Editing a helical minibinder against a Bacteroidota calpastatin

The surface that the binder covered lay toward the C-terminal end of the target, a protein from Bacteroidota annotated as calpastatin. It consisted of a loop rich in phenylalanine and leucine, flanked by helices bearing both nonpolar and charged side chains. Every structure and binding outcome described here was computed, and none was measured.

Target sequence: MAYANNDLTRFLDAQNKLYLTAYSELQKGKKETHWMWFIFPQIKGLGKSTIAKYYALADLKEAEDFLNHPILAKHLIEICKVLLEYKTKSIEAILGELNARKLRSSMTLFSQTENADPIFQEILDVFFLGFSDPLTLAGIAEPEIAMAS

Starting binder sequence: MYKKLTPEEREKLRPEYEKAAEYFMKMNGLKTKEDLIAYVKEARKIYEKAAKKRGPSFKKAAYRNLNGLEIILEVLEENQ

The predicted pose of the binder on its target:
Amino acid sequence: MAYANNDLTRFLDAQNKLYLTAYSELQKGKKETHWMWFIFPQIKGLGKSTIAKYYALADLKEAEDFLNHPILAKHLIEICKVLLEYKTKSIEAILGELNARKLRSSMTLFSQTENADPIFQEILDVFFLGFSDPLTLAGIAEPEIAMAS
Amino acid sequence: MYKKLTPEEREKLRPEYEKAAEYFMKMNGLKTKEDLIAYVKEARKIYEKAAKKRGPSFKKAAYRNLNGLEIILEVLEENQ
């Protein structure tokens, strides 16, 4: 018996433990603990660490599956709304420079899903001058070359 | 914004990017004009290839980014 390529349980397990912590930290305007990988997942090929690879989304289809999950979609939208409360503050002051780049990559990925909620592009517009992440767009178009950096 | 803009059309948008150019460099870990030129060259390949192979929504994102990158490069070239 073949299993599906997508297993969102890894996100549910992590978020069950740490989503409220992530939400609370962002409400205070500063990320303090480690949760980027499973709150704002990136497409496969961008992160090099074991934990980044574990939470990477394989492709646009897995990103769409993430957004079709009622809990994961709800949490992602909620936490994006919290970030938008800080539209006059630099995203680097909230997340740090490395994690701000992860946010842009994640929002780029979700913005390209079918019937994407406009909030993902709004995050890009507010914090990143509307610029998408080109490495994420490459990974969506040709998964084999997403490893180029 | 869903097409490659002419130099005249980019000039009309330029004021929106003049204050943002330094932030764009920092956001992408680019320290020199040469770093930006290399970044734009690679990004252009990615966006142009992807725009040929994907639907209208992806083309929209690709051309928005390409046009913005060209404007940022023009801003930084004139400030040096």

The binder had three helices. Helix 1 lay over target F128, L129 and F131, helix 2 covered P134 and L137, and helix 3 met F131 and S132. Each design was made from the reference, the best design up to that point, and compared with it. Edits always name binder residues.

Design 1. The edit was Y39N, in helix 2, where the tyrosine had rested against target P134. Under Y39N, predicted binding to the target was worse. The variant could not be placed reliably on the target, so its contacts were unknown. Aromatic rings pair well with proline, and a small, polar asparagine may have been a poor substitute. The starting design remained the reference.

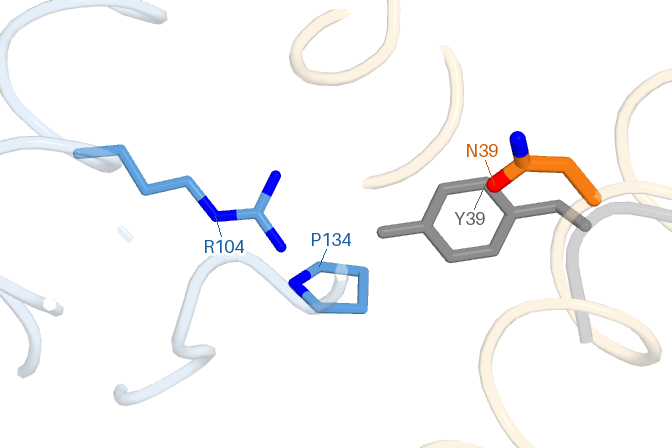
Y39N near target R104 and P134, with the old side chain in gray, the new one in orange and target residues in blue. Each close-up shows one of several predicted models, with close polar atoms joined by dashes; the text goes by what most predictions agree on, which may be fewer bonds.

Design 2. N65A and L69S were made together in helix 3. Both old residues had touched target F131, and N65 had also hydrogen-bonded to S132, including its backbone. I'd call this pair a predicted loser for binding the target. No dependable bound structure emerged. Alanine cannot form side-chain hydrogen bonds and serine offers little nonpolar surface, so either edit could have been responsible. Neither was kept.

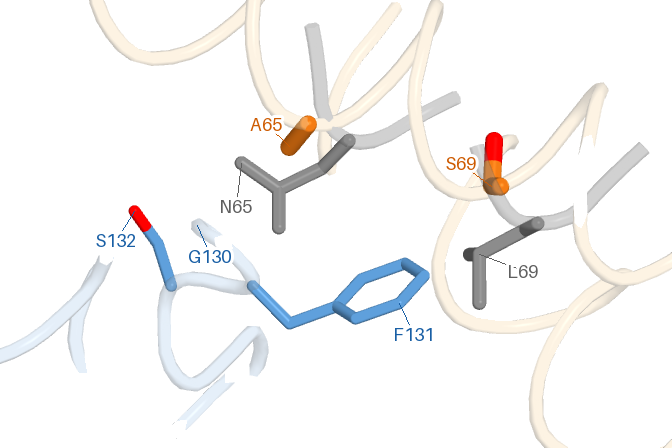
N65A and L69S beside target G130, F131 and S132.

Design 3. M27E in helix 1 was combined with N65H. Binder M27 had lain against target F128 and made a backbone hydrogen bond to R101, while N65 had held F131 and S132. With these edits introduced, the computed verdict for binding was impairment. The position on the target was again uncertain. A charge beside F128 or a bulkier ring beside S132 might each have been unwelcome, and both edits were dropped.

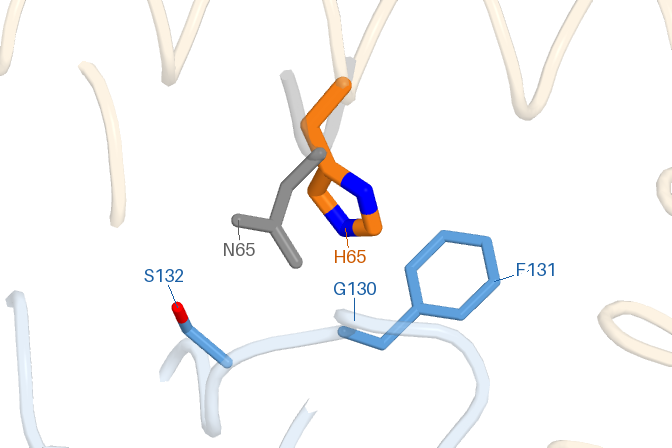
N65H with target G130, F131 and S132, the variant being overlaid on the earlier design's pose.

Design 4. E77M replaced a glutamate near the end of helix 3 that had made no lasting contact with the target. Variant E77M behaved in the predictions as a greatly improved binder. The methionine also stayed clear of the target, but contacts shifted elsewhere. Binder F24 and M27 gained target L129, and I46 gained L137, while F58 left L137 and I140 and M27 lost its bond to R101. An indirect effect on how the helices settled was possible, although the contacts did not explain so large a gain. This design became the reference.

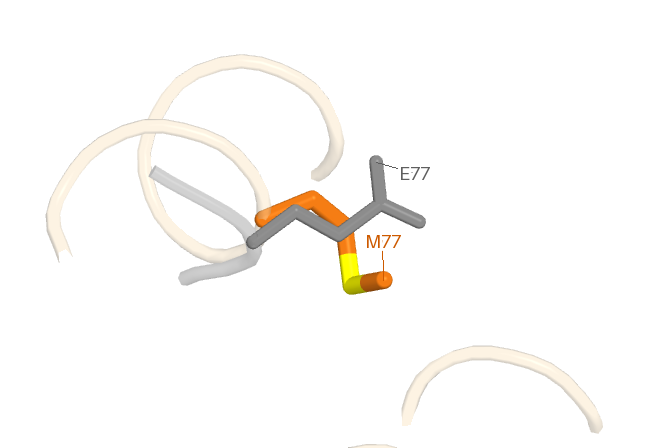
E77M, with no target residue near enough to be drawn.

Design 5. Y17W in helix 1 came with R54S in the loop between helices 2 and 3. In the reference, Y17 touched target F131 and R54 hydrogen-bonded to the backbone of Q112. Carrying these edits, the binder was predicted to bind worse than the reference. The tryptophan reached L129 as well as F131, whereas the serine had no persistent partner. Either the lost arginine bond or the larger ring could have been the cost, and the reference stood.

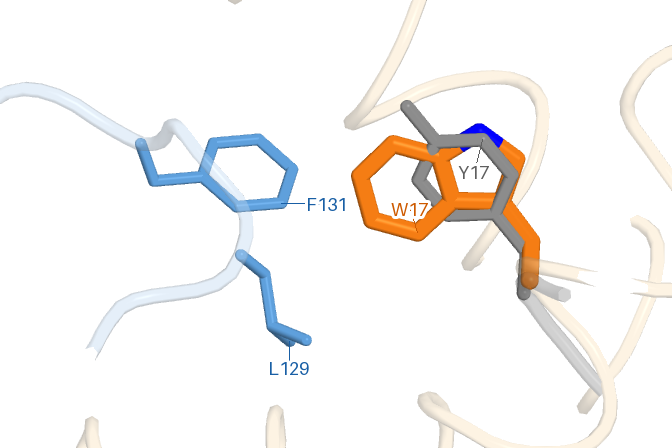
Y17W next to target L129 and F131.

Design 6. Y47V changed a helix 2 tyrosine that had covered target P134 and L137 and hydrogen-bonded to the backbone of S132. The predicted effect on affinity was strongly detrimental. The model gave no trustworthy placement for this variant. Valine is short and a weaker helix former, and it probably could not span the nonpolar patch that the ring had covered. The tyrosine was retained.

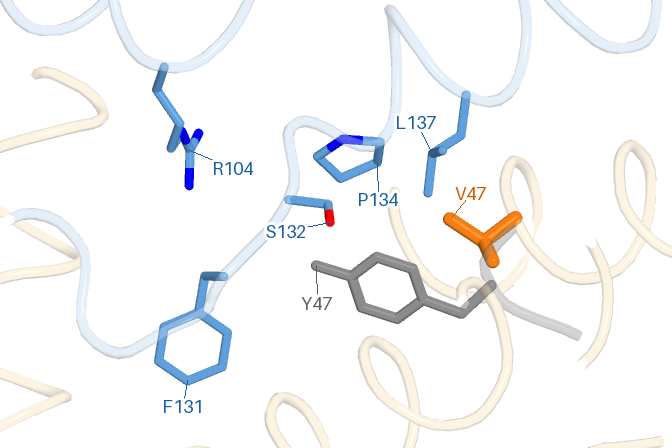
Y47V amid target R104, F131, S132, P134 and L137.

Design 7. F58S altered a helix 3 phenylalanine that, in the reference, leaned on target Q112. Under F58S, computed binding was essentially unaffected. The serine only grazed S111 and Q112. That so large a ring could go suggested it had contributed little at this polar edge of the site. The edit was not carried forward.

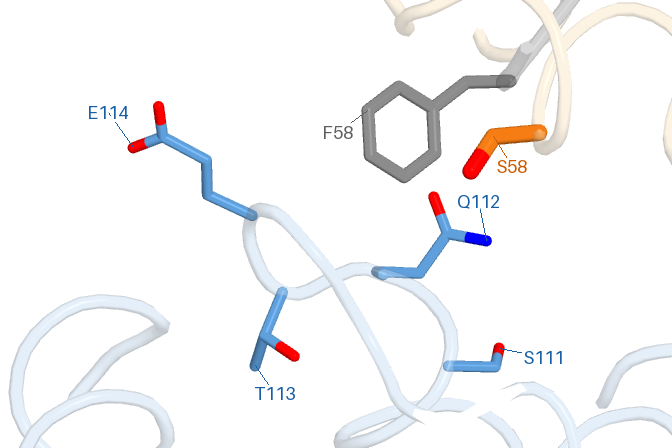
F58S facing target S111, Q112, T113 and E114.

Design 8. R54Y replaced, on its own, the loop arginine that bonded to the backbone of target Q112. I'd call R54Y a heavy loser for predicted binding. The tyrosine instead hydrogen-bonded to the backbones of I140 and A141 and lay against A141, and binder K49 gained contact with E142. These additions apparently did not make up for the arginine. Together with design 5, this suggested that its long, flexible, positive side chain suited the loop, and R54 stayed.

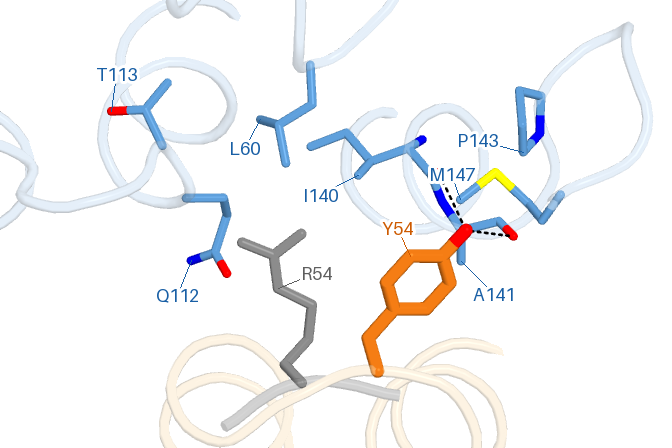
R54Y with target residues including Q112, T113, I140 and A141.

Design 9. R64L changed a helix 3 arginine that had formed a salt bridge with target D125. Once R64L was introduced, the predicted verdict for binding was impairment. The leucine found no stable partner on the target, although binder Y39 met P134 and I72 met F131. The missing charge pair may have contributed, but so may leucine itself, a purely nonpolar group near an acidic surface. The reference was unchanged.

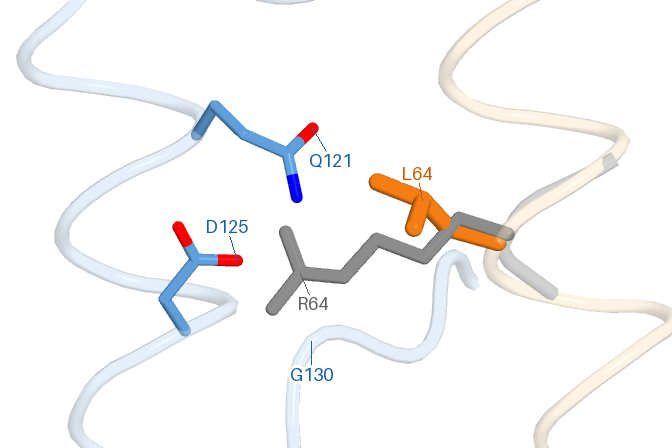
R64L opposite target Q121, D125 and G130.

Design 10. A20G in helix 1 was paired with F58Q. The alanine had touched target L129, and the phenylalanine Q112. This variant behaved in the predictions as an improved binder. The glutamine kept the Q112 contact and added hydrogen bonds to the backbones of S111 and T113, while the glycine merely brushed L129. Binder I72 gained F131, F24 and M27 lost L129, and M27 also lost R104. An amide long enough to reach the target backbone was a plausible explanation, given that the short serine had brought no gain, but A20G was never tested alone and could have shared the credit. Both edits entered the new reference.

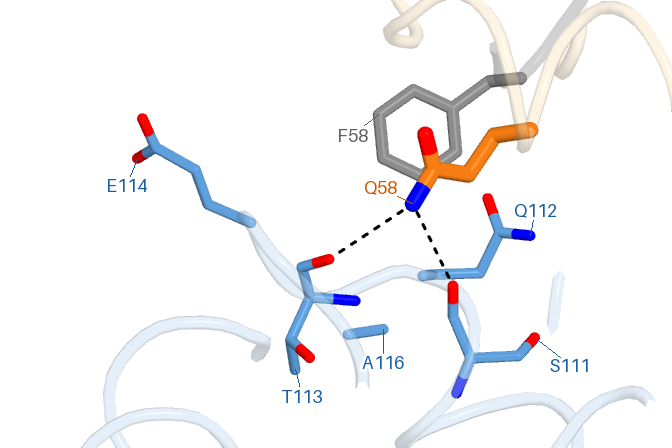
F58Q alongside target S111, Q112, T113, E114 and A116.

Design 11. A50V and K53E were made together. In helix 2, A50 had touched target L137, while K53 had no regular partner. Carrying both, the binder was expected to bind like the reference. The valine kept L137, and the glutamate stayed unengaged. Elsewhere, binder Y39 met P134, K49 formed a salt bridge with E142, and R54 bonded to the Q112 backbone. There seemed to be room for a slightly larger residue at position 50, but no reward for it. Neither edit was adopted.

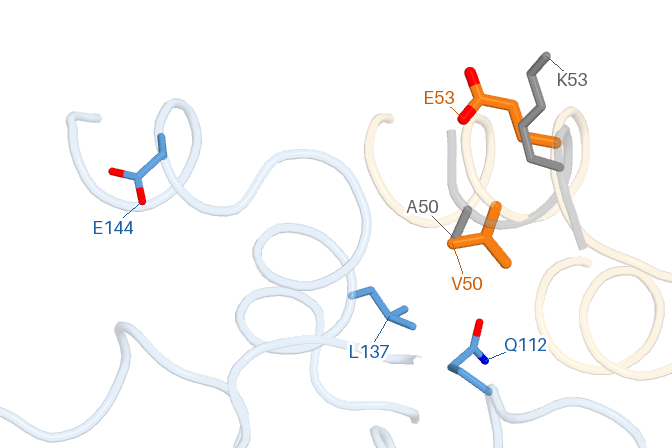
A50V and K53E near target Q112, L137 and E144.

Design 12. M27L exchanged the helix 1 methionine that lay against target F128 and F131. No effect on affinity was expected from the calculation. The leucine touched F128 and R104 and made a backbone hydrogen bond to R101, while binder R54 gained contact with Q112. One medium-sized nonpolar side chain apparently served as well as another here. The reference kept its methionine.

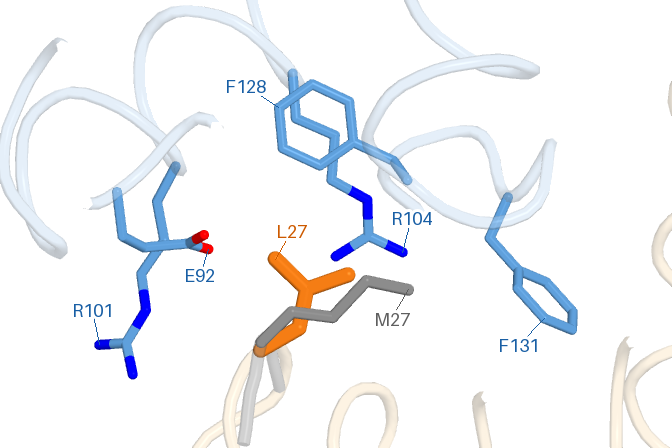
M27L among target E92, R101, R104, F128 and F131.

Design 13. A61Q and N65I both fell in helix 3. The alanine had only skimmed target Q121, whereas the asparagine had touched F131 and hydrogen-bonded to G130 and S132. Under these edits, modelled binding was much worse. The glutamine settled against Q121, and the isoleucine kept F131 but made none of the hydrogen bonds. Binder Y47 lost F131, and Y39 gained P134. Leaving the loop's polar groups unpaired was a likely cause, since every design that replaced N65 had fared worse, though always with a second edit present. Both edits were discarded.

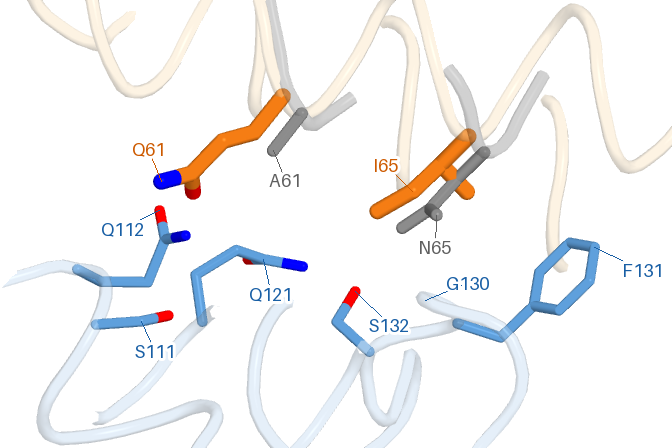
N65I and A61Q with target residues including Q121, G130, F131 and S132.

Design 14. Y17W returned, now with N28D, also in helix 1. Y17 had touched target F131, and N28 had hydrogen-bonded to R104. I'd call this combination a predicted loser for binding, by a wide margin. The tryptophan again reached L129 and F131, and the aspartate formed a salt bridge with R104. Binder M27 traded F131 for R101, A43 gained P134, and R54 gained Q112. These contacts looked favorable and did not explain the loss. Y17W appeared in two worse designs but was never isolated, and neither edit was kept.

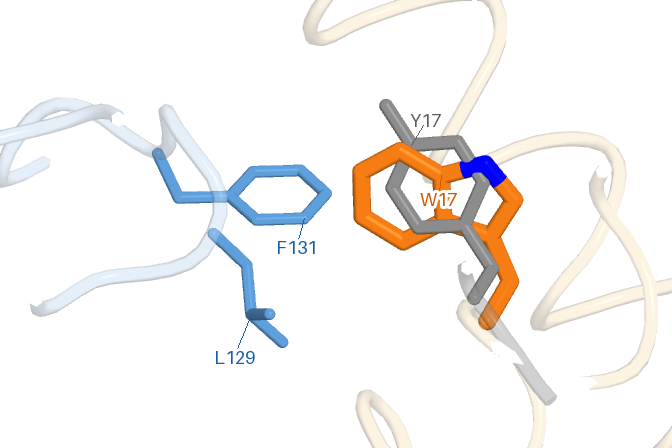
Y17W against target L129 and F131.

Design 15. F24W in helix 1 accompanied R64Y. F24 had rested on target F131, and R64 had paired with D125. With these edits introduced, the computed verdict for binding was no change. The tryptophan covered both L129 and F131, while the tyrosine made no enduring contact. Binder Y23 lost L129, and R54 gained Q112. The D125 salt bridge was therefore not indispensable: the larger ring at position 24 may have offset its loss, or tyrosine may have been better tolerated than leucine. The reference stood.

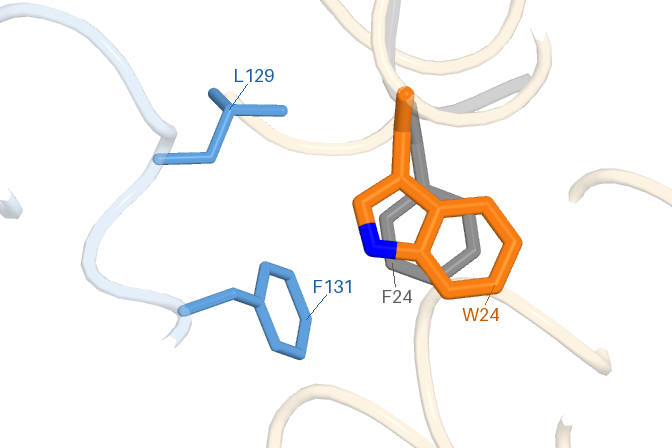
F24W beside target L129 and F131.

Design 16. Y47F removed only the hydroxyl from the tyrosine that touched target F131, S132, P134 and L137 and bonded to the S132 backbone. Variant Y47F behaved in the predictions as a binder equivalent to the reference. The phenylalanine kept P134 and L137 but lost the other contacts, and binder A43 gained P134. Set beside Y47V, this implied that the ring mattered more than its hydrogen bond. The edit was not taken up.

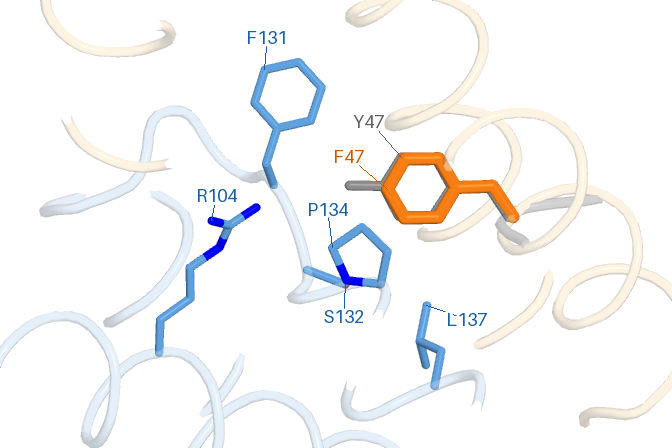
Y47F surrounded by target R104, F131, S132, P134 and L137.

The best design overall was design 10, carrying A20G, F58Q and E77M. It was predicted to bind far better than the start, with a confidently modelled interface.

Final binder sequence: MYKKLTPEEREKLRPEYEKGAEYFMKMNGLKTKEDLIAYVKEARKIYEKAAKKRGPSQKKAAYRNLNGLEIILEVLMENQ

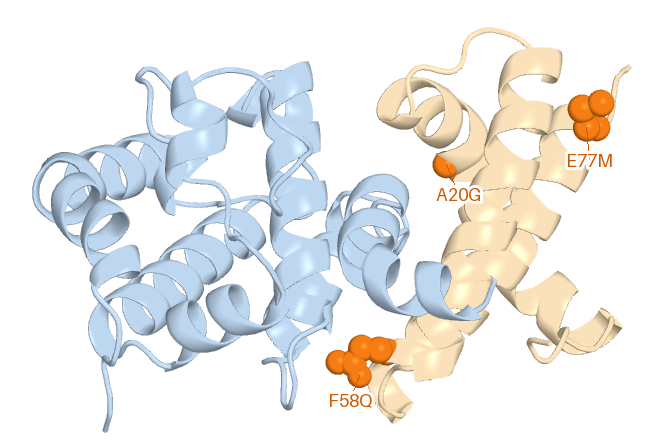
The whole final complex, with the target in pale blue, the binder in pale orange and the side chains that differ from the start as orange spheres.

The predictions favored a binder that enclosed target F131 with aromatic and nonpolar side chains, at positions 17, 24, 27, 47, 69 and 72. Position 47 needed a ring over P134 and L137, supported by I46 and A50, and position 27 accepted methionine or leucine against F128. Around this core, the favored design placed polar groups where they could form hydrogen bonds: N65 to target G130 and S132, Q58 to the S111 and T113 backbones, N28 to R104, and Y23 to E92 and F127. Arginine was preferred at 54, and over leucine at 64, opposite D125. Methionine at 77 was strongly favored despite lying outside the interface.

The predictions argued against valine at 47, asparagine at 39 and tyrosine at 54. Less certainly, because these edits came only in pairs, they argued against replacing N65 or enlarging Y17. Added contacts alone, even a new salt bridge, were no assurance of better predicted binding.